Side-chain swaps in a nanobody against a BrnT family toxin

The surface this nanobody covered consisted of a helix near the toxin's N-terminus, the loop leading out of it, and a neighboring patch where strands flank a short turn. The target was a BrnT family toxin from Sphingomonadales, and the sequence used may be just one domain of it. Every structure and binding verdict here was computed, not measured.

Target sequence: MRYSYDEAKRARILQERGLDLADAERVFEGFYLSRADVKHSGEERRTITVGMLNDEVVVLVIWTPRDGERRIITMWKANEKERKRYHEQRDRSG

Starting nanobody: QVQLQESGGGLVQPGGSLRLSCAASGSISSFNIMGWYRQVPGKERELVATITFRDSTLFADSARGRFTISRGNAKNTVYLQMNNLKPEDTAVYYCWSMRYYSSGPGTWGQGTQVTVSS

Co-folded model of the target and the binder:
């Protein structure tokens, strides 16, 4: 699977949130949950994926499929509610 | 509670090289991002290069191919090797650090002047 992102946004998210969009592919290597992004699904299909980076932090990744790749739009840390839901679902799956 | 100490700035002729160093001390996390920004008077600070604790690097277009960023054997030190320097690289260079997975502005060094002039 190929991954892409806007380099200027990568720099901004790294500086603002301490997260590297290049790491987003690692989220898909473990347990993850995906749903449609209803707020932004009008003209371009966006997906919200919840997963874990380095078994240390739960993040949300916003992305869209493009020509056999996942285009990463943004990423941020899950809030407490999202983190708890993620862990509950992961524990039930295993 | 992280302190950043820059060194290596100075005056150099066009085409020359400089190596900037930044040592972090205090409560620096092993999961850190370190890097370099620069500022020309009257302009905003701009990214030059960053390196994460996983050694993933990011370069501004102006630096790509001429600059490299690396960590020292002391895990809390980062180097910027600047080659083929041009007058437009003249700026104050600031070390910057942030804990990976955190939000907030991070920590800035005091800056070191790089002047590229004949």
């Amino acid at each position: 699977m190929r991954y892409s992102y806007d380099e200027a946004k990568r720099a901004r998210i790294l500086q603002e949130r301490g997260l590297d969009l290049a790491d987003a592919e690692r989220v898909f290597e473990g347990f993850y949950l995906s749903r449609a992004d209803v707020k932004h699904s009008g003209e371009e299909r966006r997906t919200i994926t919840v997963g874990m980076l380095n078994d240390e932090v739960v993040v949300l990744v916003i992305w869209t499929p493009r020509d056999g790749e996942r285009r990463i739009i943004t990423m941020w840390k899950a809030n407490e509610k999202e983190r708890k839901r993620y862990h509950e679902q992961r524990d039930r799956s295993g | 509670q992280v302190q950043l100490q820059e060194s290596g700035g100075g005056l150099v002729q066009p085409g020359g090289s400089l190596r900037l160093s930044c040592a972090a001390s205090g409560s620096i996390s092993s999961f850190n991002i370190m890097g370099w920004y620069r500022q020309v008077p009257g302009k905003e600070r701009e990214l030059v290069a960053t390196i994460t604790f996983r050694d993933s690097t990011l370069f501004a277009d102006s630096a790509r191919g001429r600059f490299t960023i690396s960590r020292g054997n002391a895990k809390n030190t980062v180097y910027l090797q600047m080659n083929n320097l041009k007058p437009e690289d003249t700026a104050v260079y600031y070390c910057w650090s942030m804990r990976y997975y955190s939000s907030g502005p991070g920590t800035w060094g005091q800056g070191t002047q790089v002047t590229v002039s004949s």

Residues are numbered sequentially along each chain, not by an antibody scheme. On the toxin, the helix ran through R10, A11 and L14 to R17, followed by the loop of G18, L19 and D20. Helical D23 and R26 came next, while L53, N54, E56, V57 and K77 made up the strand patch. Each variant was built on the best design so far, the incumbent, and compared with it.

1. L58F changed a CDR2 leucine that rested against the toxin's R10 and A11. The variant looked like a worse predicted binder than the incumbent, the starting nanobody. No reliable pose emerged, so the new contacts could not be read. One possibility is that a rigid ring fitted this face of the helix less well than leucine.

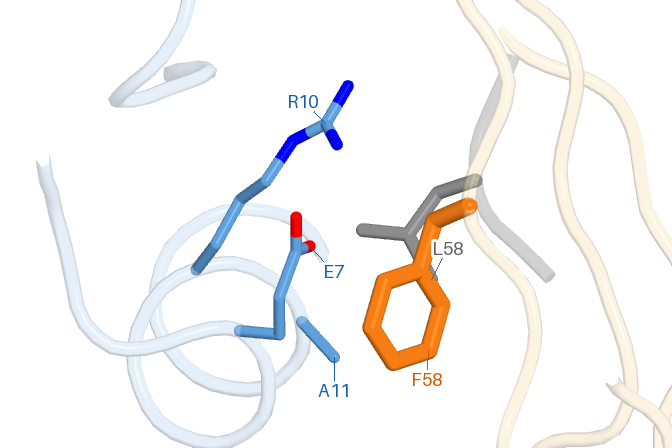
L58F beside target E7, R10 and A11, with the old side chain in gray, the new one in orange and target residues in blue. The close-ups each come from a single predicted structure, whose polar contacts are dashed; the text counts only contacts that most of the models share.

2. L58Y/S102D replaced the same leucine along with CDR3's S102, whose backbone was hydrogen-bonded to that of target G18. With these swaps, the binder was predicted to hold the target less firmly. Its placement was again uncertain. Tyrosine repeated the aromatic bulk of the previous variant, but the added negative charge could also have contributed.

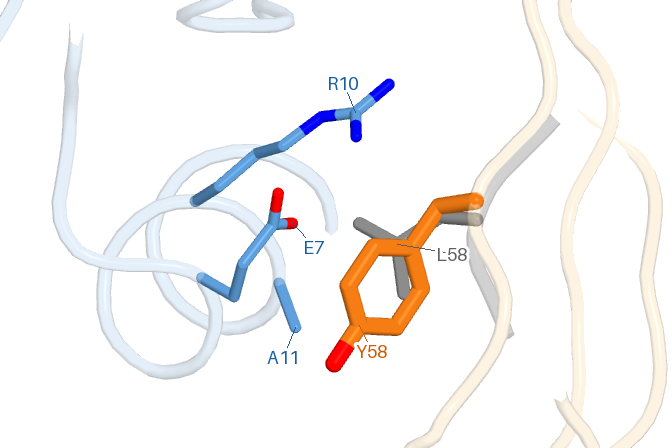
L58Y near target E7, R10 and A11.

3. T57G removed the side chain of a CDR2 residue that used its backbone to hydrogen-bond to target R10. Carrying T57G, the binder formed a weaker modelled interaction than the incumbent, and no trustworthy binding arrangement was found. Glycine still has the backbone atoms for that bond, so its extra flexibility may have unsettled this stretch of CDR2.

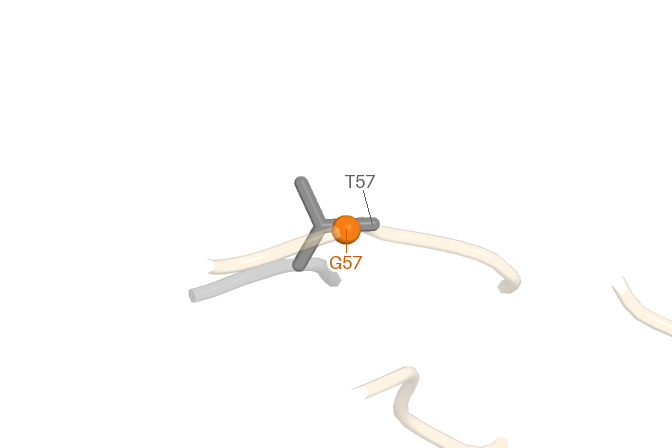
T57G laid onto the earlier design's pose, with no target residue close enough to draw.

4. M98K put a lysine in place of the CDR3 methionine lying against target G18. The swap left the predicted hold far tighter, and this variant became the incumbent. K98 lay along both Q15 and G18 and donated a hydrogen bond to the backbone of Q15. The end of a helix exposes carbonyl oxygens and carries a partial negative charge, which probably suited lysine's amine much better than methionine's uncharged tip.

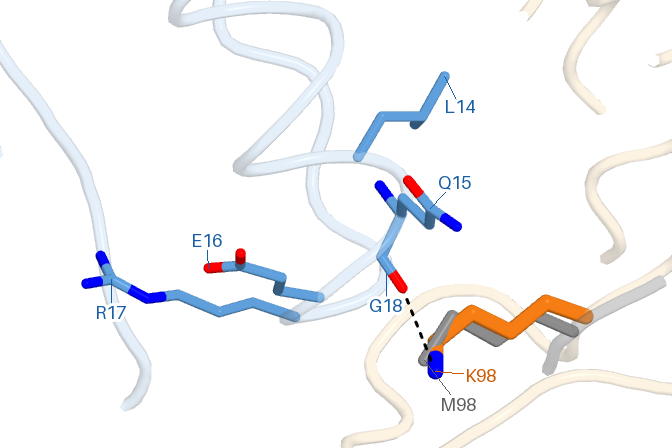
M98K beside target L14, Q15, E16, R17 and G18.

5. L58I/Y100F altered the binder leucine on target R10 and A11, plus a CDR3 tyrosine that covered target L19 and D20 and hydrogen-bonded to D23 and the D20 backbone. In the predictions, the variant looked neither better nor worse than the incumbent, which stayed. I58 kept leucine's contacts, whereas F100 only grazed G18. The binder's R54 also left R26, and its Y101 left L53. Unless the swaps offset each other, tyrosine's extensive contacts were worth less than they appeared.

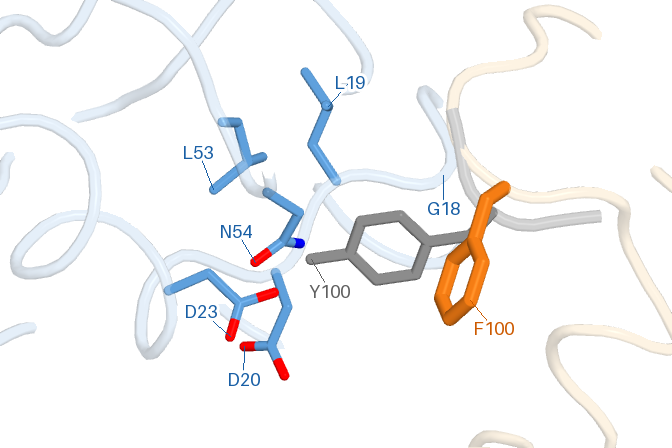
Y100F near target G18, L19, D20, D23, L53 and N54.

6. T57D introduced an acid at the CDR2 position whose backbone bonded to target R10. With T57D, the binder was expected to hold the target about as firmly, and the swap was not kept. The backbone bond survived. Elsewhere, binder R54 traded R26 for N54 and a salt bridge with E56, S102 gained a backbone bond to R17, and Y100 lost part of its contact with the loop. Position 57 seemed to tolerate a different side chain because its contact ran through the main chain.

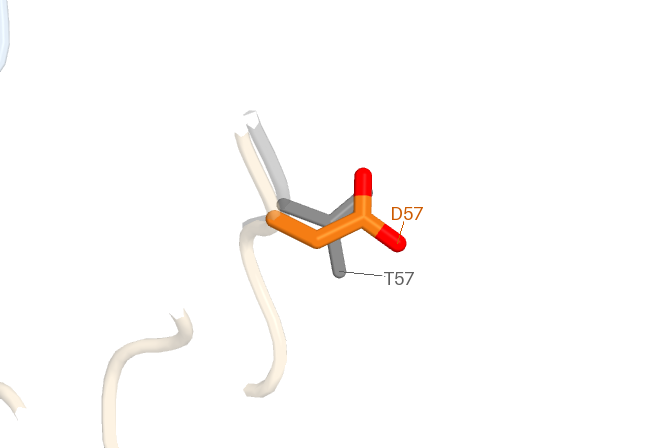
T57D, with no target residue near enough to be shown.

7. F31R/F53H replaced a CDR1 phenylalanine leaning on target E56 and a CDR2 phenylalanine that just brushed target N54. Carrying both, the binder formed a stronger predicted interaction and took over as incumbent, with K98 retained. R31 still lay against E56 and now formed a salt bridge with it. H53 found no lasting partner, and binder R54 stopped resting on R26. Pairing a positive charge with the glutamate is an attractive explanation, although neither swap was tested alone.

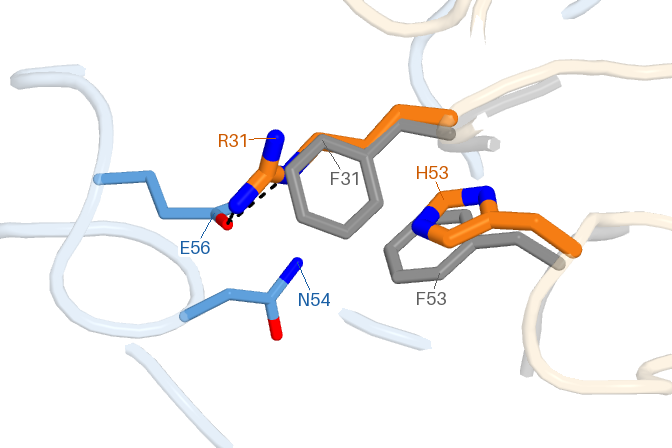
F31R and F53H with target N54 and E56.

8. I33F enlarged the CDR1 isoleucine that sat on target L14 and G18. It left the modelled hold far looser than the incumbent's. F33 touched the same residues, and the binder gained hydrogen bonds from Y37 to Q15 and from K98 to the E16 backbone. However, R31 no longer nestled against E56, and S56 lost its bond to target D20. The ring may have been too large for the spot, shifting the binder at the expense of neighboring contacts.

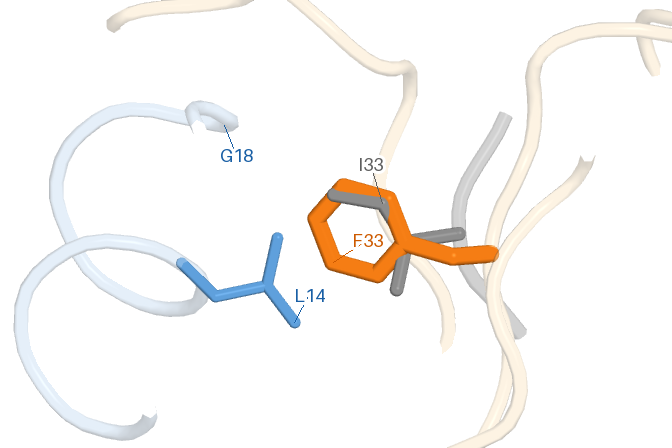
I33F against target L14 and G18.

9. R31K exchanged the binder arginine that lay against target E56, and salt-bridged to it, for lysine. The variant looked like neither a better nor a worse predicted binder, so arginine stayed. K31 reproduced both the packing and the salt bridge, suggesting that either long, positive side chain could serve here.

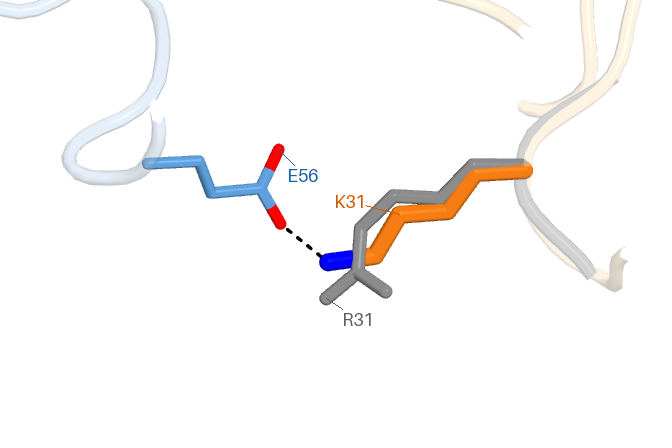
R31K next to target E56.

10. I33F/Y100F changed the binder isoleucine on target L14 and G18, together with the tyrosine that spanned target G18 to D20 and bonded to D20 and D23. With this pair, the binder was predicted to hold the target far less firmly, and its pose could not be trusted. I33F was the likelier cause, since it had been very costly alone, while Y100F had appeared in a neutral variant.

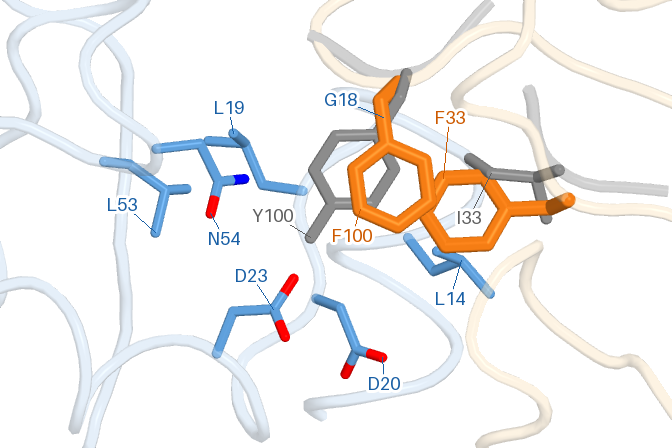
Y100F and I33F with target L14, G18, L19, D20, D23, L53 and N54.

11. R54G/Y101F removed a CDR2 arginine that touched target N54 and sat near the like-charged R26. It also took the hydroxyl from CDR3's Y101, which lay on target L19, L53, E56 and V57 and hydrogen-bonded to N54 and E56. The computed interaction was far weaker than the incumbent's. G54 made no steady contact. F101 kept the packing and its backbone bonds to G18 and K77, but lost the bonds to N54 and E56. Binder R31, S56 and Y100 each lost contact too, though Y37 gained a bond to Q15. The missing hydroxyl, a floppier CDR2 or both could have been responsible.

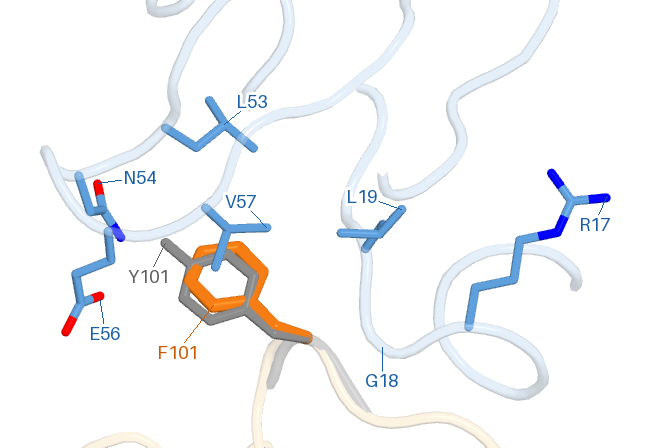
Y101F among target R17, G18, L19, L53, N54, E56 and V57.

12. T57L/L58F changed adjacent CDR2 residues, the threonine backbone-bonded to target R10 and the leucine on R10 and A11. The pair left the predicted hold far looser. Both positions kept their contacts, and framework residues L47 and Y37 gained contact with A11 and a bond to Q15, respectively. K98 lost its bond to the Q15 backbone. The contacts did not clearly explain so large a drop, but L58F had already been unfavorable alone.

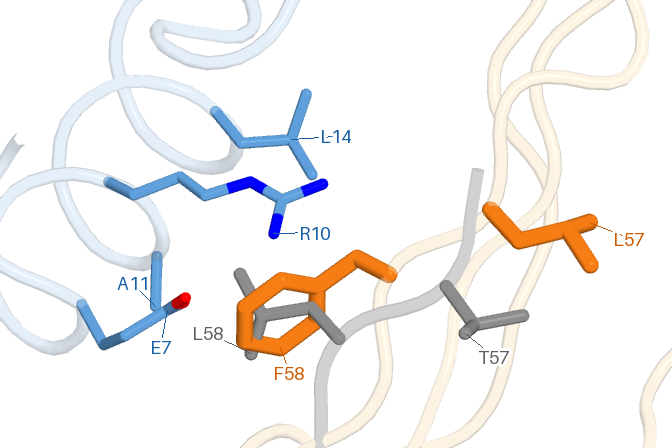
L58F and T57L beside target E7, R10, A11 and L14.

13. S103L swapped a CDR3 serine that only skimmed target E16 and R17. The variant looked like a far worse binder in the predictions. L103 settled against R17 and binder T50 against L14, while K98 lost its bond to the Q15 backbone. A bulky, greasy side chain was probably a poor match for this charged end of the helix, even though it made more contact.

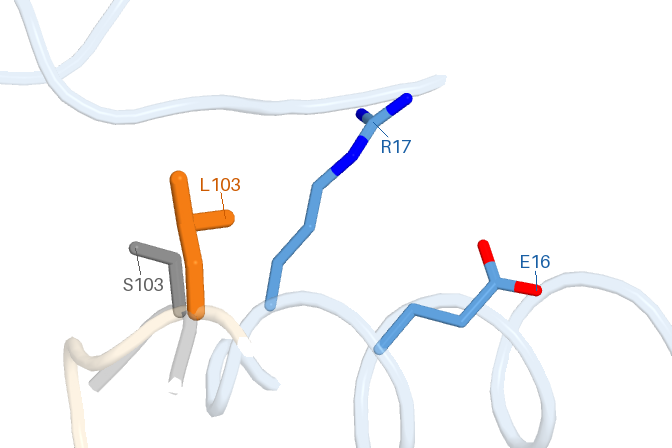
S103L near target E16 and R17.

14. T57L/Y100V replaced the binder threonine backbone-bonded to target R10 and the tyrosine lying across target G18 to D20 and bonded to D20 and D23. The binder was expected to hold the target just about as firmly, and the incumbent remained. L57 preserved the backbone bond, while V100 scarcely reached G18. Binder H53 gained a bond to E56, S102 switched its backbone bond from G18 to R17, and K98 lost its bond to Q15. Once more the tyrosine seemed dispensable. The result also pointed toward L58F as the main problem in variant 12.

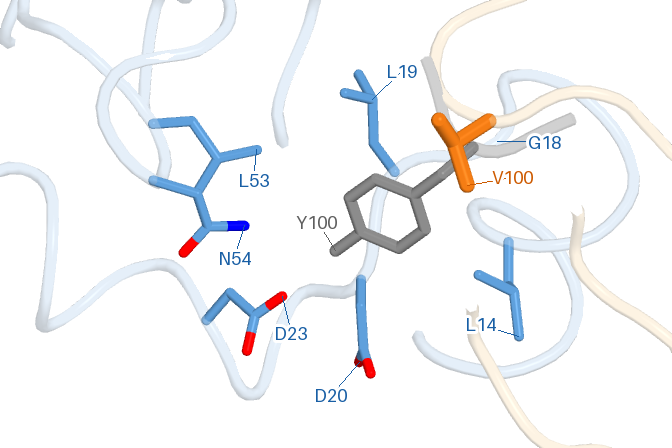
Y100V with target L14, G18, L19, D20, D23, L53 and N54.

15. L58F/Y101G changed the binder leucine on target R10 and A11 and stripped the side chain from Y101, which bridged target L19 and the strand patch. Carrying these swaps, the binder formed a weaker modelled interaction than the incumbent. F58 kept its partners, but G101 retained only the backbone bond to G18. Binder Y100 traded G18 for L53, and K98 stopped lying on Q15 and G18 while gaining a bond to the E16 backbone. Losing the ring plausibly hurt, but its cost could not be separated from that of L58F.

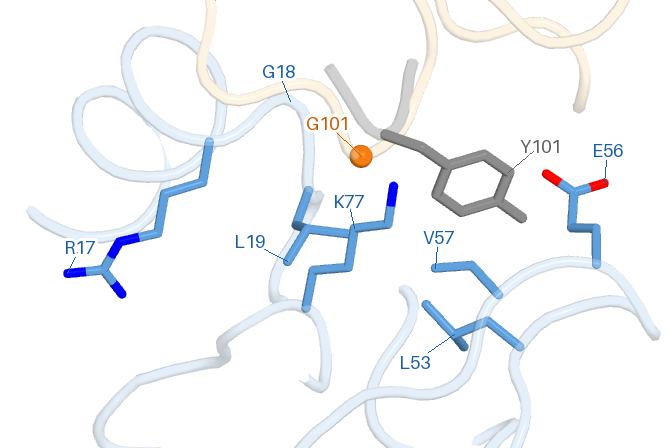
Y101G facing target R17, G18, L19, L53, E56, V57 and K77.

16. Y100S/S103N replaced the CDR3 tyrosine that covered the target's G18 to D20 loop and bonded to D23, and the serine at the fringe of target E16 and R17. The pair left the predicted hold tighter, making this variant the incumbent. S100 barely met G18, and N103 touched as lightly as serine had. The gains lay elsewhere, in hydrogen bonds from binder H53 to E56, R54 to N54, and the S102 backbone to R17, although K98 lost its bond to Q15. Small polar residues may have let the loops settle better, but neither swap could be credited alone.

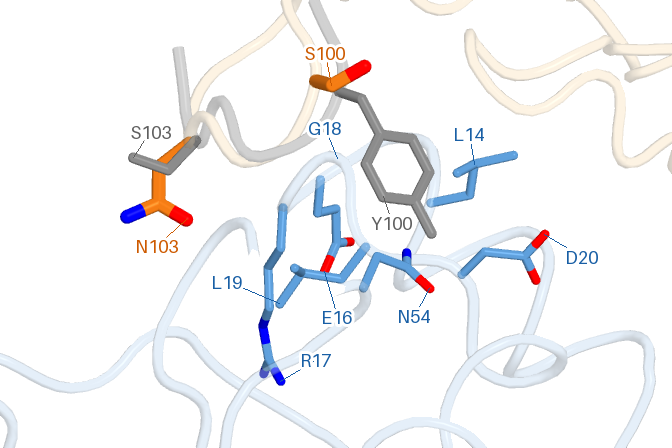
Y100S and S103N near target L14, E16, R17, G18, L19, D20 and N54.

17. L58F/G104P altered the binder leucine on target R10 and A11 and a CDR3 glycine whose backbone bonded to that of target E16. The variant looked like a worse predicted binder than the incumbent. F58 kept its contacts and binder L47 reached A11, but P104 had no steady partner. Binder S56 lost its bonds to R10 and D20, and R54 its bond to N54. Proline lacks a backbone NH and restricts the chain, which may have added to the known penalty of L58F.

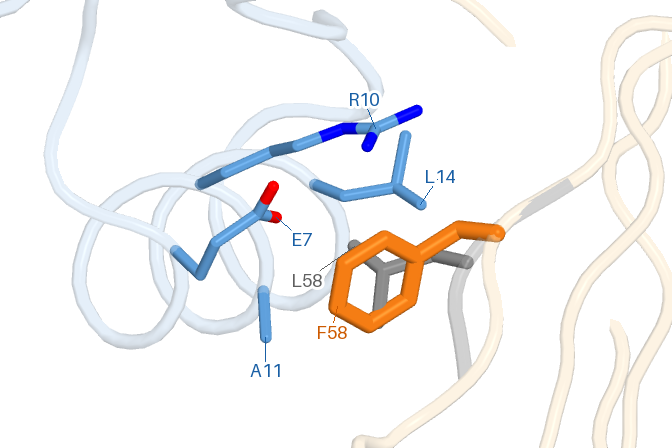
L58F alongside target E7, R10, A11 and L14.

The best design overall was variant 16, carrying F31R/F53H/M98K/Y100S/S103N. It had a confidently modelled interface and was predicted to bind far better than the starting nanobody.

Final sequence: QVQLQESGGGLVQPGGSLRLSCAASGSISSRNIMGWYRQVPGKERELVATITHRDSTLFADSARGRFTISRGNAKNTVYLQMNNLKPEDTAVYYCWSKRSYSNGPGTWGQGTQVTVSS

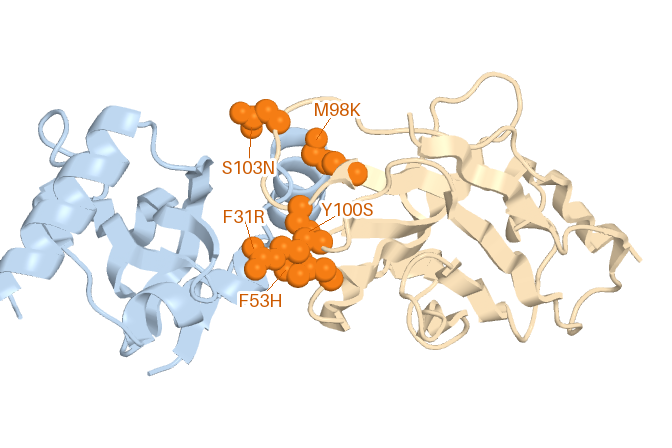
The whole final complex, with the target in pale blue, the binder in pale orange and side chains that differ from the start as orange spheres.

For this target, the predictions favored a CDR3 fitted to the end of the toxin's helix. Lysine at binder position 98 gave the clearest single gain, and the backbones of Y101, S102 and G104 bonded to the target's E16 to G18 stretch. Y101 also reached the strand patch with its ring and hydroxyl, and looked worth keeping, though it was never changed alone. Position 100 did not need a large side chain, and serine there with asparagine at 103 was the preferred pairing.

Around that core, the predictions favored arginine or lysine at binder position 31, facing target E56, with H53 and R54 bonding to E56 and N54. Against the helix they preferred medium-sized aliphatic side chains: isoleucine at 33, and leucine or perhaps isoleucine at 58. Binder S56 linked target R10 and D20, while position 57 worked through its backbone and accepted threonine, aspartate and probably leucine. The swaps to avoid were aromatic rings at 33 or 58, glycine at 57 and leucine at 103. Glycine at 54, aspartate at 102 and proline at 104 were also suspect, but each was tried only alongside another swap.